# Fitting a minibinder to a charged helical surface

How does a small protein grip a surface crowded with arginines and histidines? Such polar groups are already comfortable in water, so a binder must repay the cost of covering them. That is the problem posed by this site on a DUF3263 domain-containing protein from Thermomonosporaceae.

The target sequence is: MSGPYDTETDVHIEVRDIYASHAKHGVMRARTHHLITRVCAEHGLELGEYDREVLRWLARQPPERVQVIADLIDRASAAARDRA

The starting minibinder, 93 residues long, is: NSNRKLSLEEVAEIIEEYARVGVALVVRAVRANRGQTVEQYAALELESSLFGIEEDEDLEEFYAENPGGKEAVKAALRRAFQAYLEEAKKELA

Structure prediction before any mutation:
Amino acid sequence: MSGPYDTETDVHIEVRDIYASHAKHGVMRARTHHLITRVCAEHGLELGEYDREVLRWLARQPPERVQVIADLIDRASAAARDRA
Amino acid sequence: NSNRKLSLEEVAEIIEEYARVGVALVVRAVRANRGQTVEQYAALELESSLFGIEEDEDLEEFYAENPGGKEAVKAALRRAFQAYLEEAKKELA
């Protein structure tokens, strides 16, 4: 399921497996980091070193917020394609 | 005597968890068929796993008390990740 999202609970459904890990906060951060880096890679985004640093910072944020950002990237790409 | 120093077995268990979880995510990504190869997803997930383990709170005291320990743990994670990945590739074939 994907956005747009009206509530945090709607987003939590998408990222609940990150929370289901018995692993520590480090594993949760790894999963969250993968969430955004995967989307960037799937859309062919070139990332400089500072971009990567910002994504590491982002991975420390709640997974719900990162999922929203990843979804916005997906939807922005789709919107651009529709206008072409 | 305190829990300041993890046993090598305890550290290895943490490394194995990162590798196992990371490769499971690679498998899920490949099966979702979103246009990347297993090698591409593996590279991304390994980077994410290394980021997670280098800041893992359970390893904080180990890193502080063992100079070079962080790099050793990351090297061990790379090896464990590769081993799990090779097994996973057989299941994806």
């Amino acid at each position: 399921m994907s956005g747009p999202y009206d509530t945090e609970t709607d987003v939590h459904i998408e990222v609940r497996d990150i929370y289901a890990s018995h692993a520590k906060h480090g594993v949760m951060r790894a999963r969250t980091h993968h969430l955004i880096t995967r989307v960037c890679a799937e859309h062919g985004l070139e990332l400089g070193e500072y971009d990567r640093e910002v994504l590491r910072w982002l991975a420390r944020q709640p997974p719900e917020r990162v999922q929203v950002i990843a979804d916005l990237i997906d939807r922005a790409s789709a919107a651009a394609r529709d206008r072409a | 005597n305190s829990n300041r120093k993890l046993s090598l077995e305890e550290v290895a268990e943490i490394i194995e968890e990162y590798a196992r979880v990371g490769v499971a995510l690679v498998v899920r990504a490949v099966r979702a068929n979103r246009g990347q190869t297993v090698e591409q997803y593996a590279a991304l997930e390994l980077e994410s796993s290394l980021f997670g383990i280098e800041e893992d709170e359970d390893l904080e005291e180990f890193y502080a008390e063992n100079p070079g320990g962080k790099e050793a743990v990351k090297a061990a994670l790379r090896r464990a990740f590769q081993a799990y990945l090779e097994e996973a590739k057989k299941e994806l074939a």

All structures and effects here are computed, so a prediction rather than an experiment decides each outcome. Each variant is compared with the reference, the best design so far, and its mutations carry forward only if it replaces that reference.

## What does Gln36→Leu do?

It is expected to help. In a binder loop, Gln36 rests against target Glu42. Leucine keeps that contact and also reaches target Ala41, whose methyl group plausibly suits a nonpolar neighbor better than an amide. This variant becomes the reference.

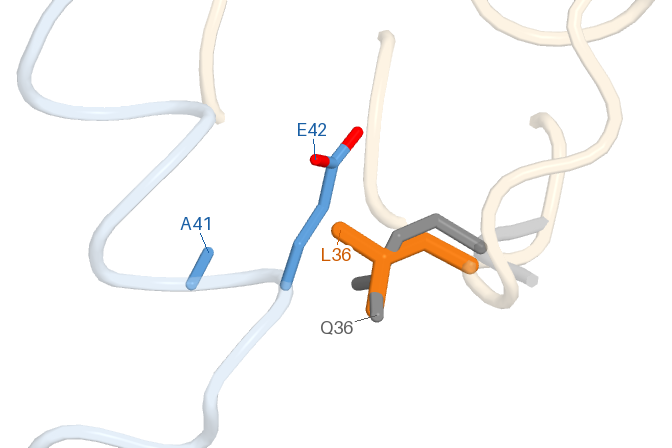
Gln36→Leu beside target Ala41 and Glu42, with the old side chain gray, the new one orange and target residues blue. The close-ups each come from a single predicted structure, whose polar contacts are dashed; the discussion ignores those that don't recur across predictions.

## How does Arg28→Glu/Ala29→Asp fare?

Predicted affinity increases. On the binder's first helix, Arg28 forms a salt bridge with target Asp17 but sits near the positive target Arg31. Glu28 has no steady partner, while Asp29 adds a hydrogen bond to target His34 where alanine makes no lasting contact. Less repulsion, the new bond or both could be responsible. Both mutations carry forward.

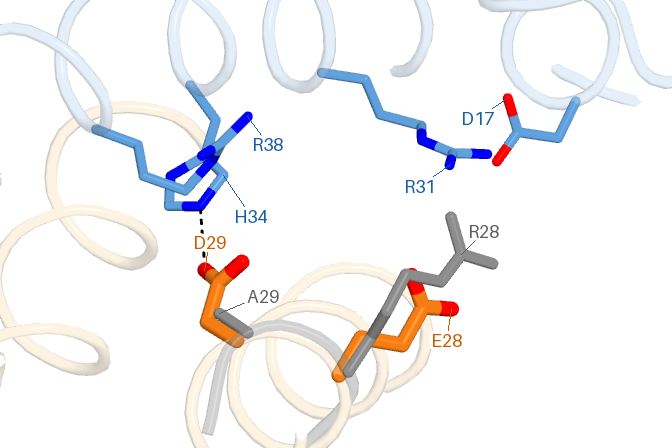
Arg28→Glu/Ala29→Asp with target Asp17, Arg31, His34 and Arg38.

## What happens with Ser48→Ile?

Predicted affinity hardly moves. Ser48, on the binder's second helix, nestles against target Ala30, His33 and His34, hydrogen bonding to His33 and the His34 backbone. Isoleucine loses those bonds but keeps the packing and adds target Thr37, perhaps an even trade. Serine stays.

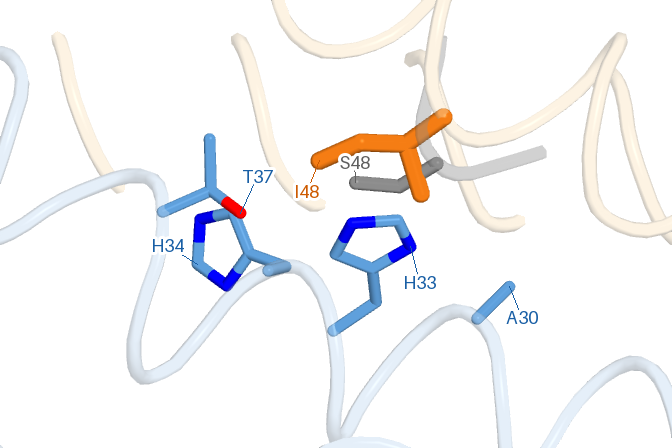
Ser48→Ile among target Ala30, His33, His34 and Thr37.

## What is the effect of Ile14→Arg?

The model finds binding about as likely as before. Both side chains reach from the first helix to target Lys24. Arginine brings a like charge close, but its flexibility may let the charged tip stay in water.

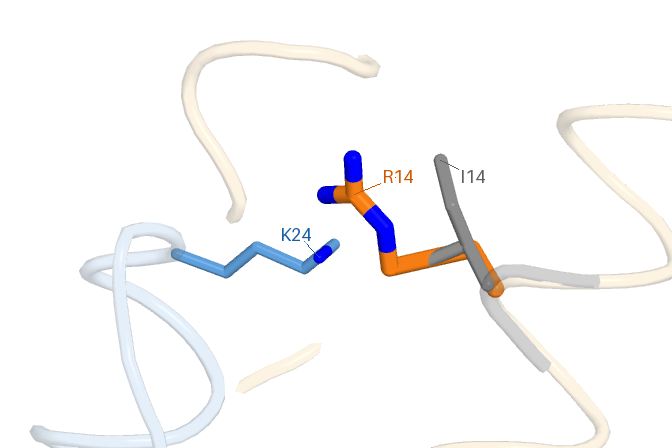
Ile14→Arg next to target Lys24.

## What comes of Leu36→Val/Glu57→Phe?

This pair is expected to reduce affinity sharply. The shorter valine touches target Glu42 but no longer Ala41. On the binder's third helix, phenylalanine gives up Glu57's salt bridge to target Arg29 and finds no stable partner. Binder Val21 also loses target Val27 and Arg31. The cost cannot be assigned to either mutation alone.

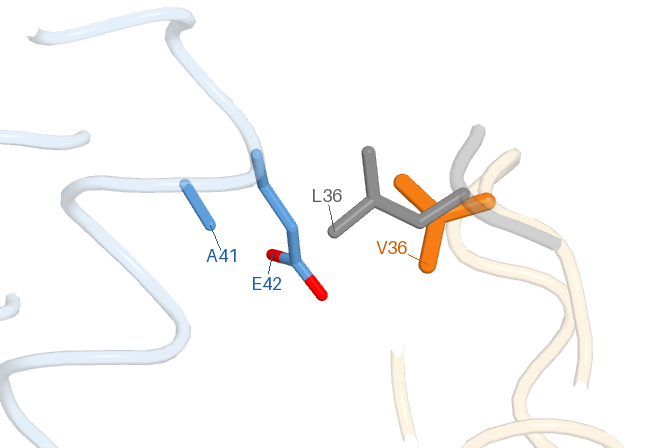
Leu36→Val with target Ala41 and Glu42.

## How does Glu45→Ser compare?

By the model, this variant is more likely to bind. Glu45, on the second helix, lies against target His34 and hydrogen bonds to it, whereas serine only grazes it. Meanwhile, binder Leu25 gains contact with His34, and binder Asp56 pairs with target Lys24. A smaller side chain may let its neighbors settle closer. Ser45 joins the reference.

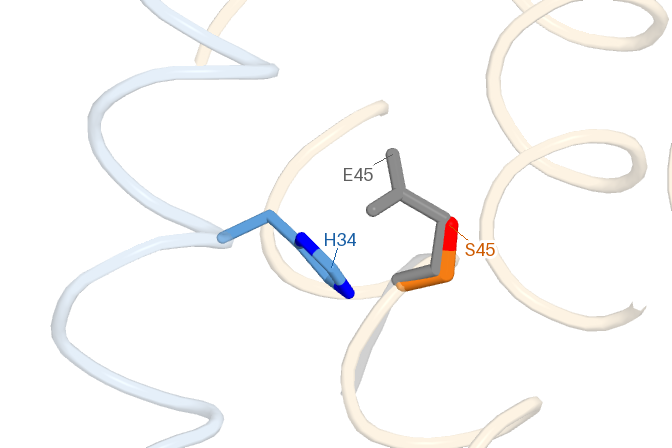
Glu45→Ser beside target His34.

## What does Glu47→Ser/Glu55→Gln do?

Little change in affinity is predicted. On the second helix, Ser47 retains only a trace of glutamate's contact with target His33. Gln55 loses a salt bridge to target Arg60 but still hydrogen bonds to target Arg29. Neither negative charge appears essential.

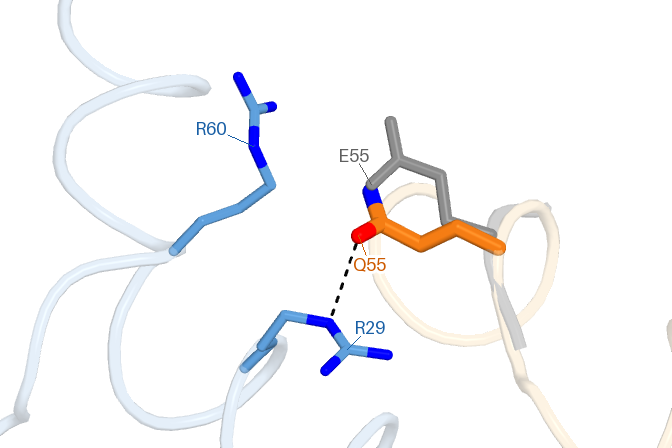
Glu55→Gln with target Arg29 and Arg60.

## What about Glu47→Leu?

Predicted affinity decreases. Leucine leans on target His33 just as glutamate does, while elsewhere binder Asp56 loses its salt bridge to target Lys24. The local contacts do not explain the drop, though a nonpolar group may sit poorly in these polar surroundings.

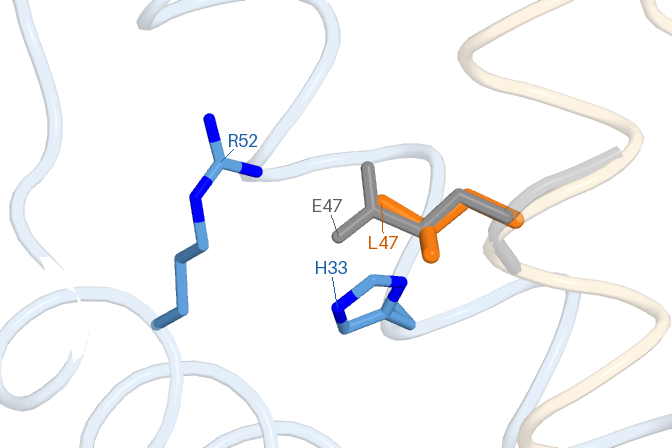
Glu47→Leu near target His33 and Arg52.

## What follows from Asp29→Thr?

It is expected neither to help nor to hurt. In the current reference, binder Asp29 hydrogen bonds to target His34 and forms a salt bridge with target Arg38. Threonine simply rests against Arg38, suggesting that those polar links add little net benefit.

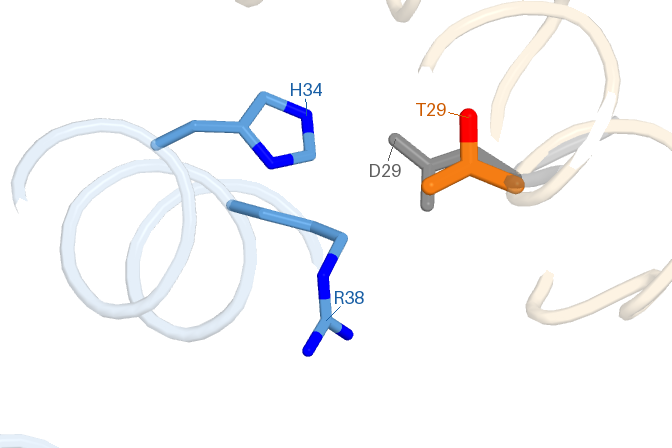
Asp29→Thr with target His34 and Arg38.

## How does Gly52→Gln/Asp58→Gln fare?

Together they are expected to hurt. Gly52, on the second helix, merely brushes target Gly26 and Ala30, whereas glutamine contacts Ala30 and hydrogen bonds to target Arg29. On the third helix, Gln58 touches target Lys24 without aspartate's salt bridge. Binder Leu44, Glu47 and Phe51 all lose some packing, so crowding, the lost charge or both may be to blame.

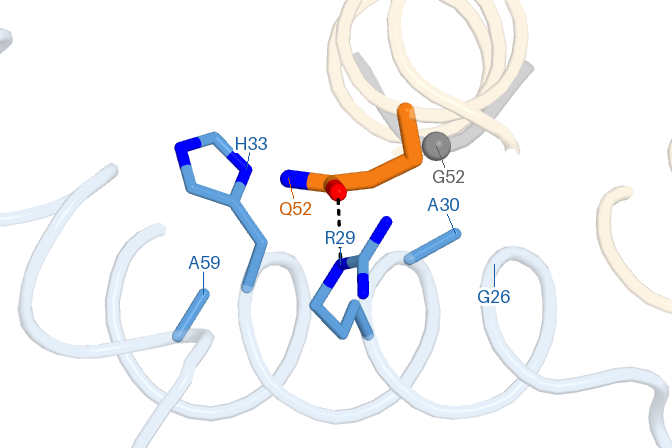
Gly52→Gln with target Gly26, Arg29, Ala30, His33 and Ala59.

## What happens with Val21→Asp?

Expected affinity stays about level. Val21, on the first helix, contacts target His22, Val27 and Arg31. Aspartate lets go of His22 but adds a salt bridge to Arg31, which may just repay the cost of partly burying a charge.

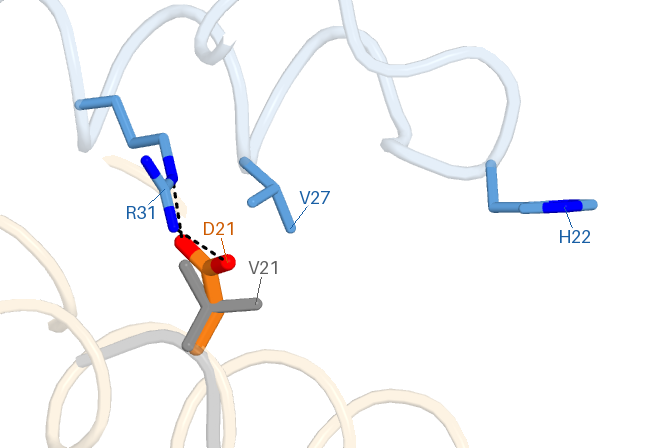
Val21→Asp among target His22, Val27 and Arg31.

## What comes of Asp29→Ala/Glu61→Leu?

The prediction is essentially unchanged. Alanine gives up aspartate's bonds to target His34 and Arg38, while position 61, on the third helix, makes no lasting target contact with either side chain. Again, binder Asp29 looks dispensable in this reference.

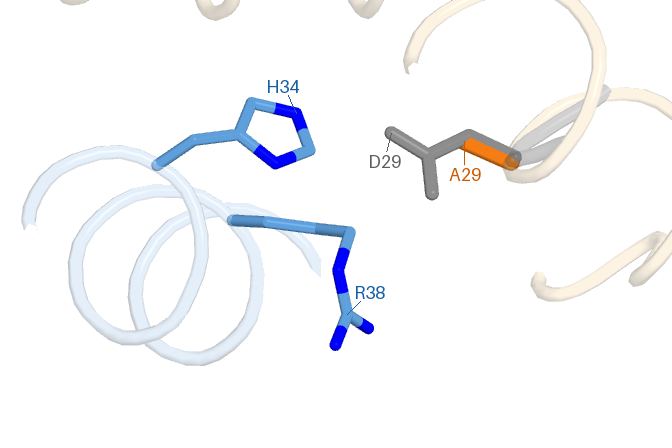
Asp29→Ala near target His34 and Arg38.

## What does Glu57→Gln do?

Computed affinity holds roughly steady. Glutamine exchanges the salt bridge to target Arg29 for contact with target His25, and binder Asp56 and Asp58 both lose their pairing with target Lys24. Removing the charge at position 57 therefore seems insufficient to explain the large drop with Leu36→Val/Glu57→Phe.

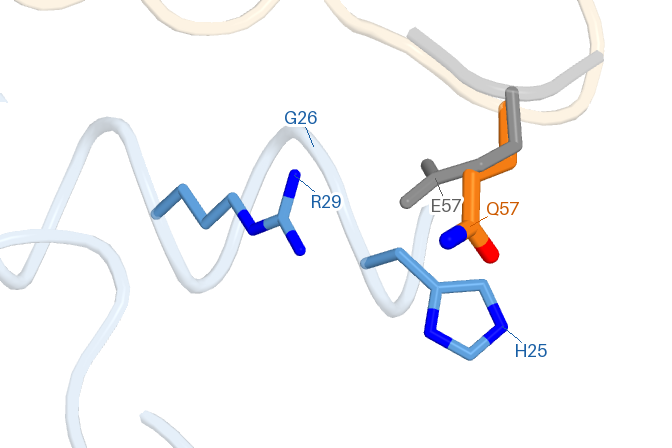
Glu57→Gln with target His25, Gly26 and Arg29.

## How does Ile14→Gln/Tyr18→Val compare?

By the model, it is about as likely to bind as the reference. On the first helix, Gln14 meets target Lys24 more fully than isoleucine does. Val18 keeps tyrosine's contacts with target Gly26 and Val27 but loses Lys24 and a hydrogen bond to the Val27 backbone. New contacts from binder Asp56 to target His25 and Gly26 may compensate.

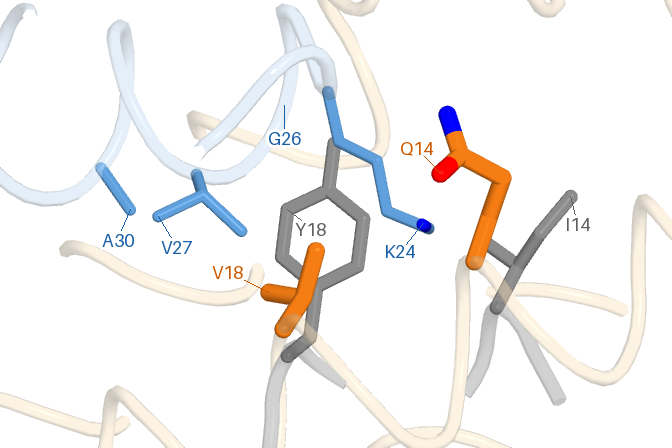
Ile14→Gln/Tyr18→Val with target Lys24, Gly26, Val27 and Ala30.

## What is the effect of Arg34→Ser/Leu44→Asn?

No clear shift in affinity is expected. In the binder loop, Ser34 replaces a salt bridge to target Glu42 with a hydrogen bond and removes a positive charge near target Arg38. On the second helix, Asn44 loses leucine's contact with target Ala41 but hydrogen bonds to Thr37. Gains and losses may cancel.

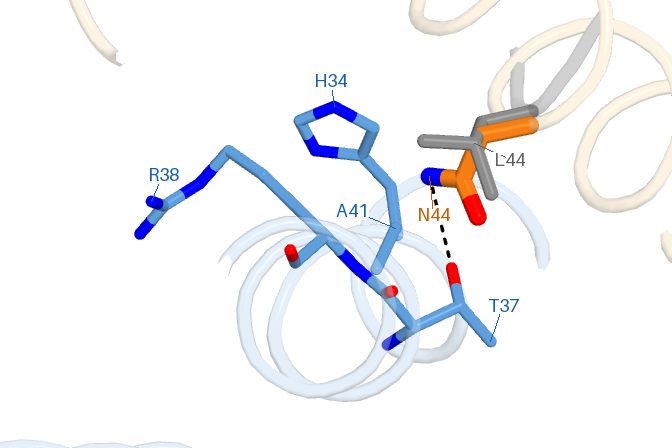
Leu44→Asn among target His34, Thr37, Arg38 and Ala41.

## What about Tyr18→Gln?

Predicted affinity remains much the same. Glutamine loses contact with target Lys24 but hydrogen bonds to the backbone of both Gly26 and Val27, where tyrosine bonds only to Val27. As with valine, the aromatic ring seems replaceable.

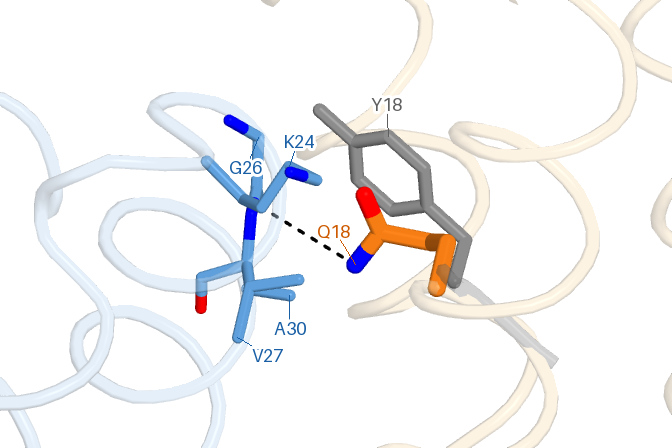
Tyr18→Gln beside target Lys24, Gly26, Val27 and Ala30.

## How does Glu47→Asn fare?

The model sees little difference. Asparagine only skims target His33, against which glutamate rests. Taken with serine and leucine at this position, this suggests that polarity matters more here than contact with the histidine.

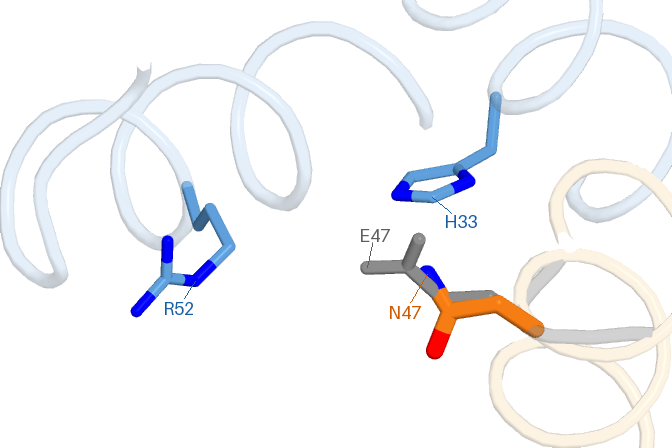
Glu47→Asn near target His33 and Arg52.

## What happens with Ser48→Gln?

This variant is less likely to bind, by the model. Glutamine hydrogen bonds to target His34 and Thr37, but loses serine's contact with Ala30 and its bonds to His33 and the His34 backbone. Binder Asp29 and Tyr41 also let go of target Arg38. Since isoleucine is tolerated, size alone is an unlikely cause; the long polar side chain may fit awkwardly.

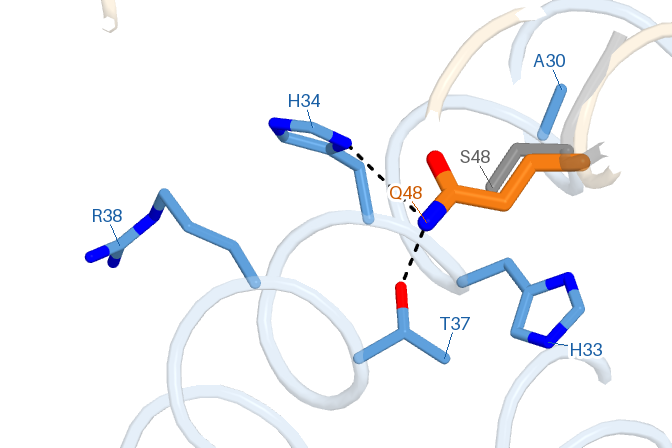
Ser48→Gln among target Ala30, His33, His34, Thr37 and Arg38.

## Which design comes out on top?

The best design combines Arg28→Glu/Ala29→Asp/Gln36→Leu/Glu45→Ser. Its predicted affinity is far higher than that of the start, and its interface is modelled with confidence.

Its sequence is: NSNRKLSLEEVAEIIEEYARVGVALVVEDVRANRGLTVEQYAALSLESSLFGIEEDEDLEEFYAENPGGKEAVKAALRRAFQAYLEEAKKELA

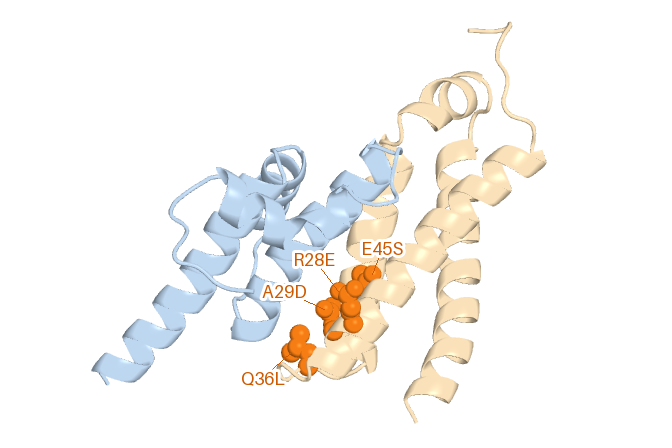
The final complex, with the target pale blue, the binder pale orange and side chains that differ from the start as orange spheres.

## What does this target want from a binder?

The predictions favor close packing along the target helix running through Ala30, His33, His34 and Ala41. Binder Tyr18, Val21 and Leu25 cover target Val27 and Arg31, Ser48 and Phe51 flank His33, and Leu36, Tyr41 and Leu44 cover Thr37 through Glu42. Of these binder positions, 18, 21 and 44 accept polar replacements that find bonding partners, while Leu25, Tyr41 and Phe51 are untested.

On the binder, the model prefers a nonpolar side chain long enough to reach target Ala41 at position 36, a small one at 45, a polar one at 47, and serine or isoleucine at 48. Acidic residues at 55 to 58 complement target Lys24, Arg29 and Arg60, although several of those salt bridges appear expendable.

The predictions argue against leucine at 47 and glutamine at 48, and against the pairs Gly52→Gln/Asp58→Gln and, above all, Leu36→Val/Glu57→Phe. A positive charge at binder position 28, close to target Arg31, may also be worth avoiding, though no variant tests that alone.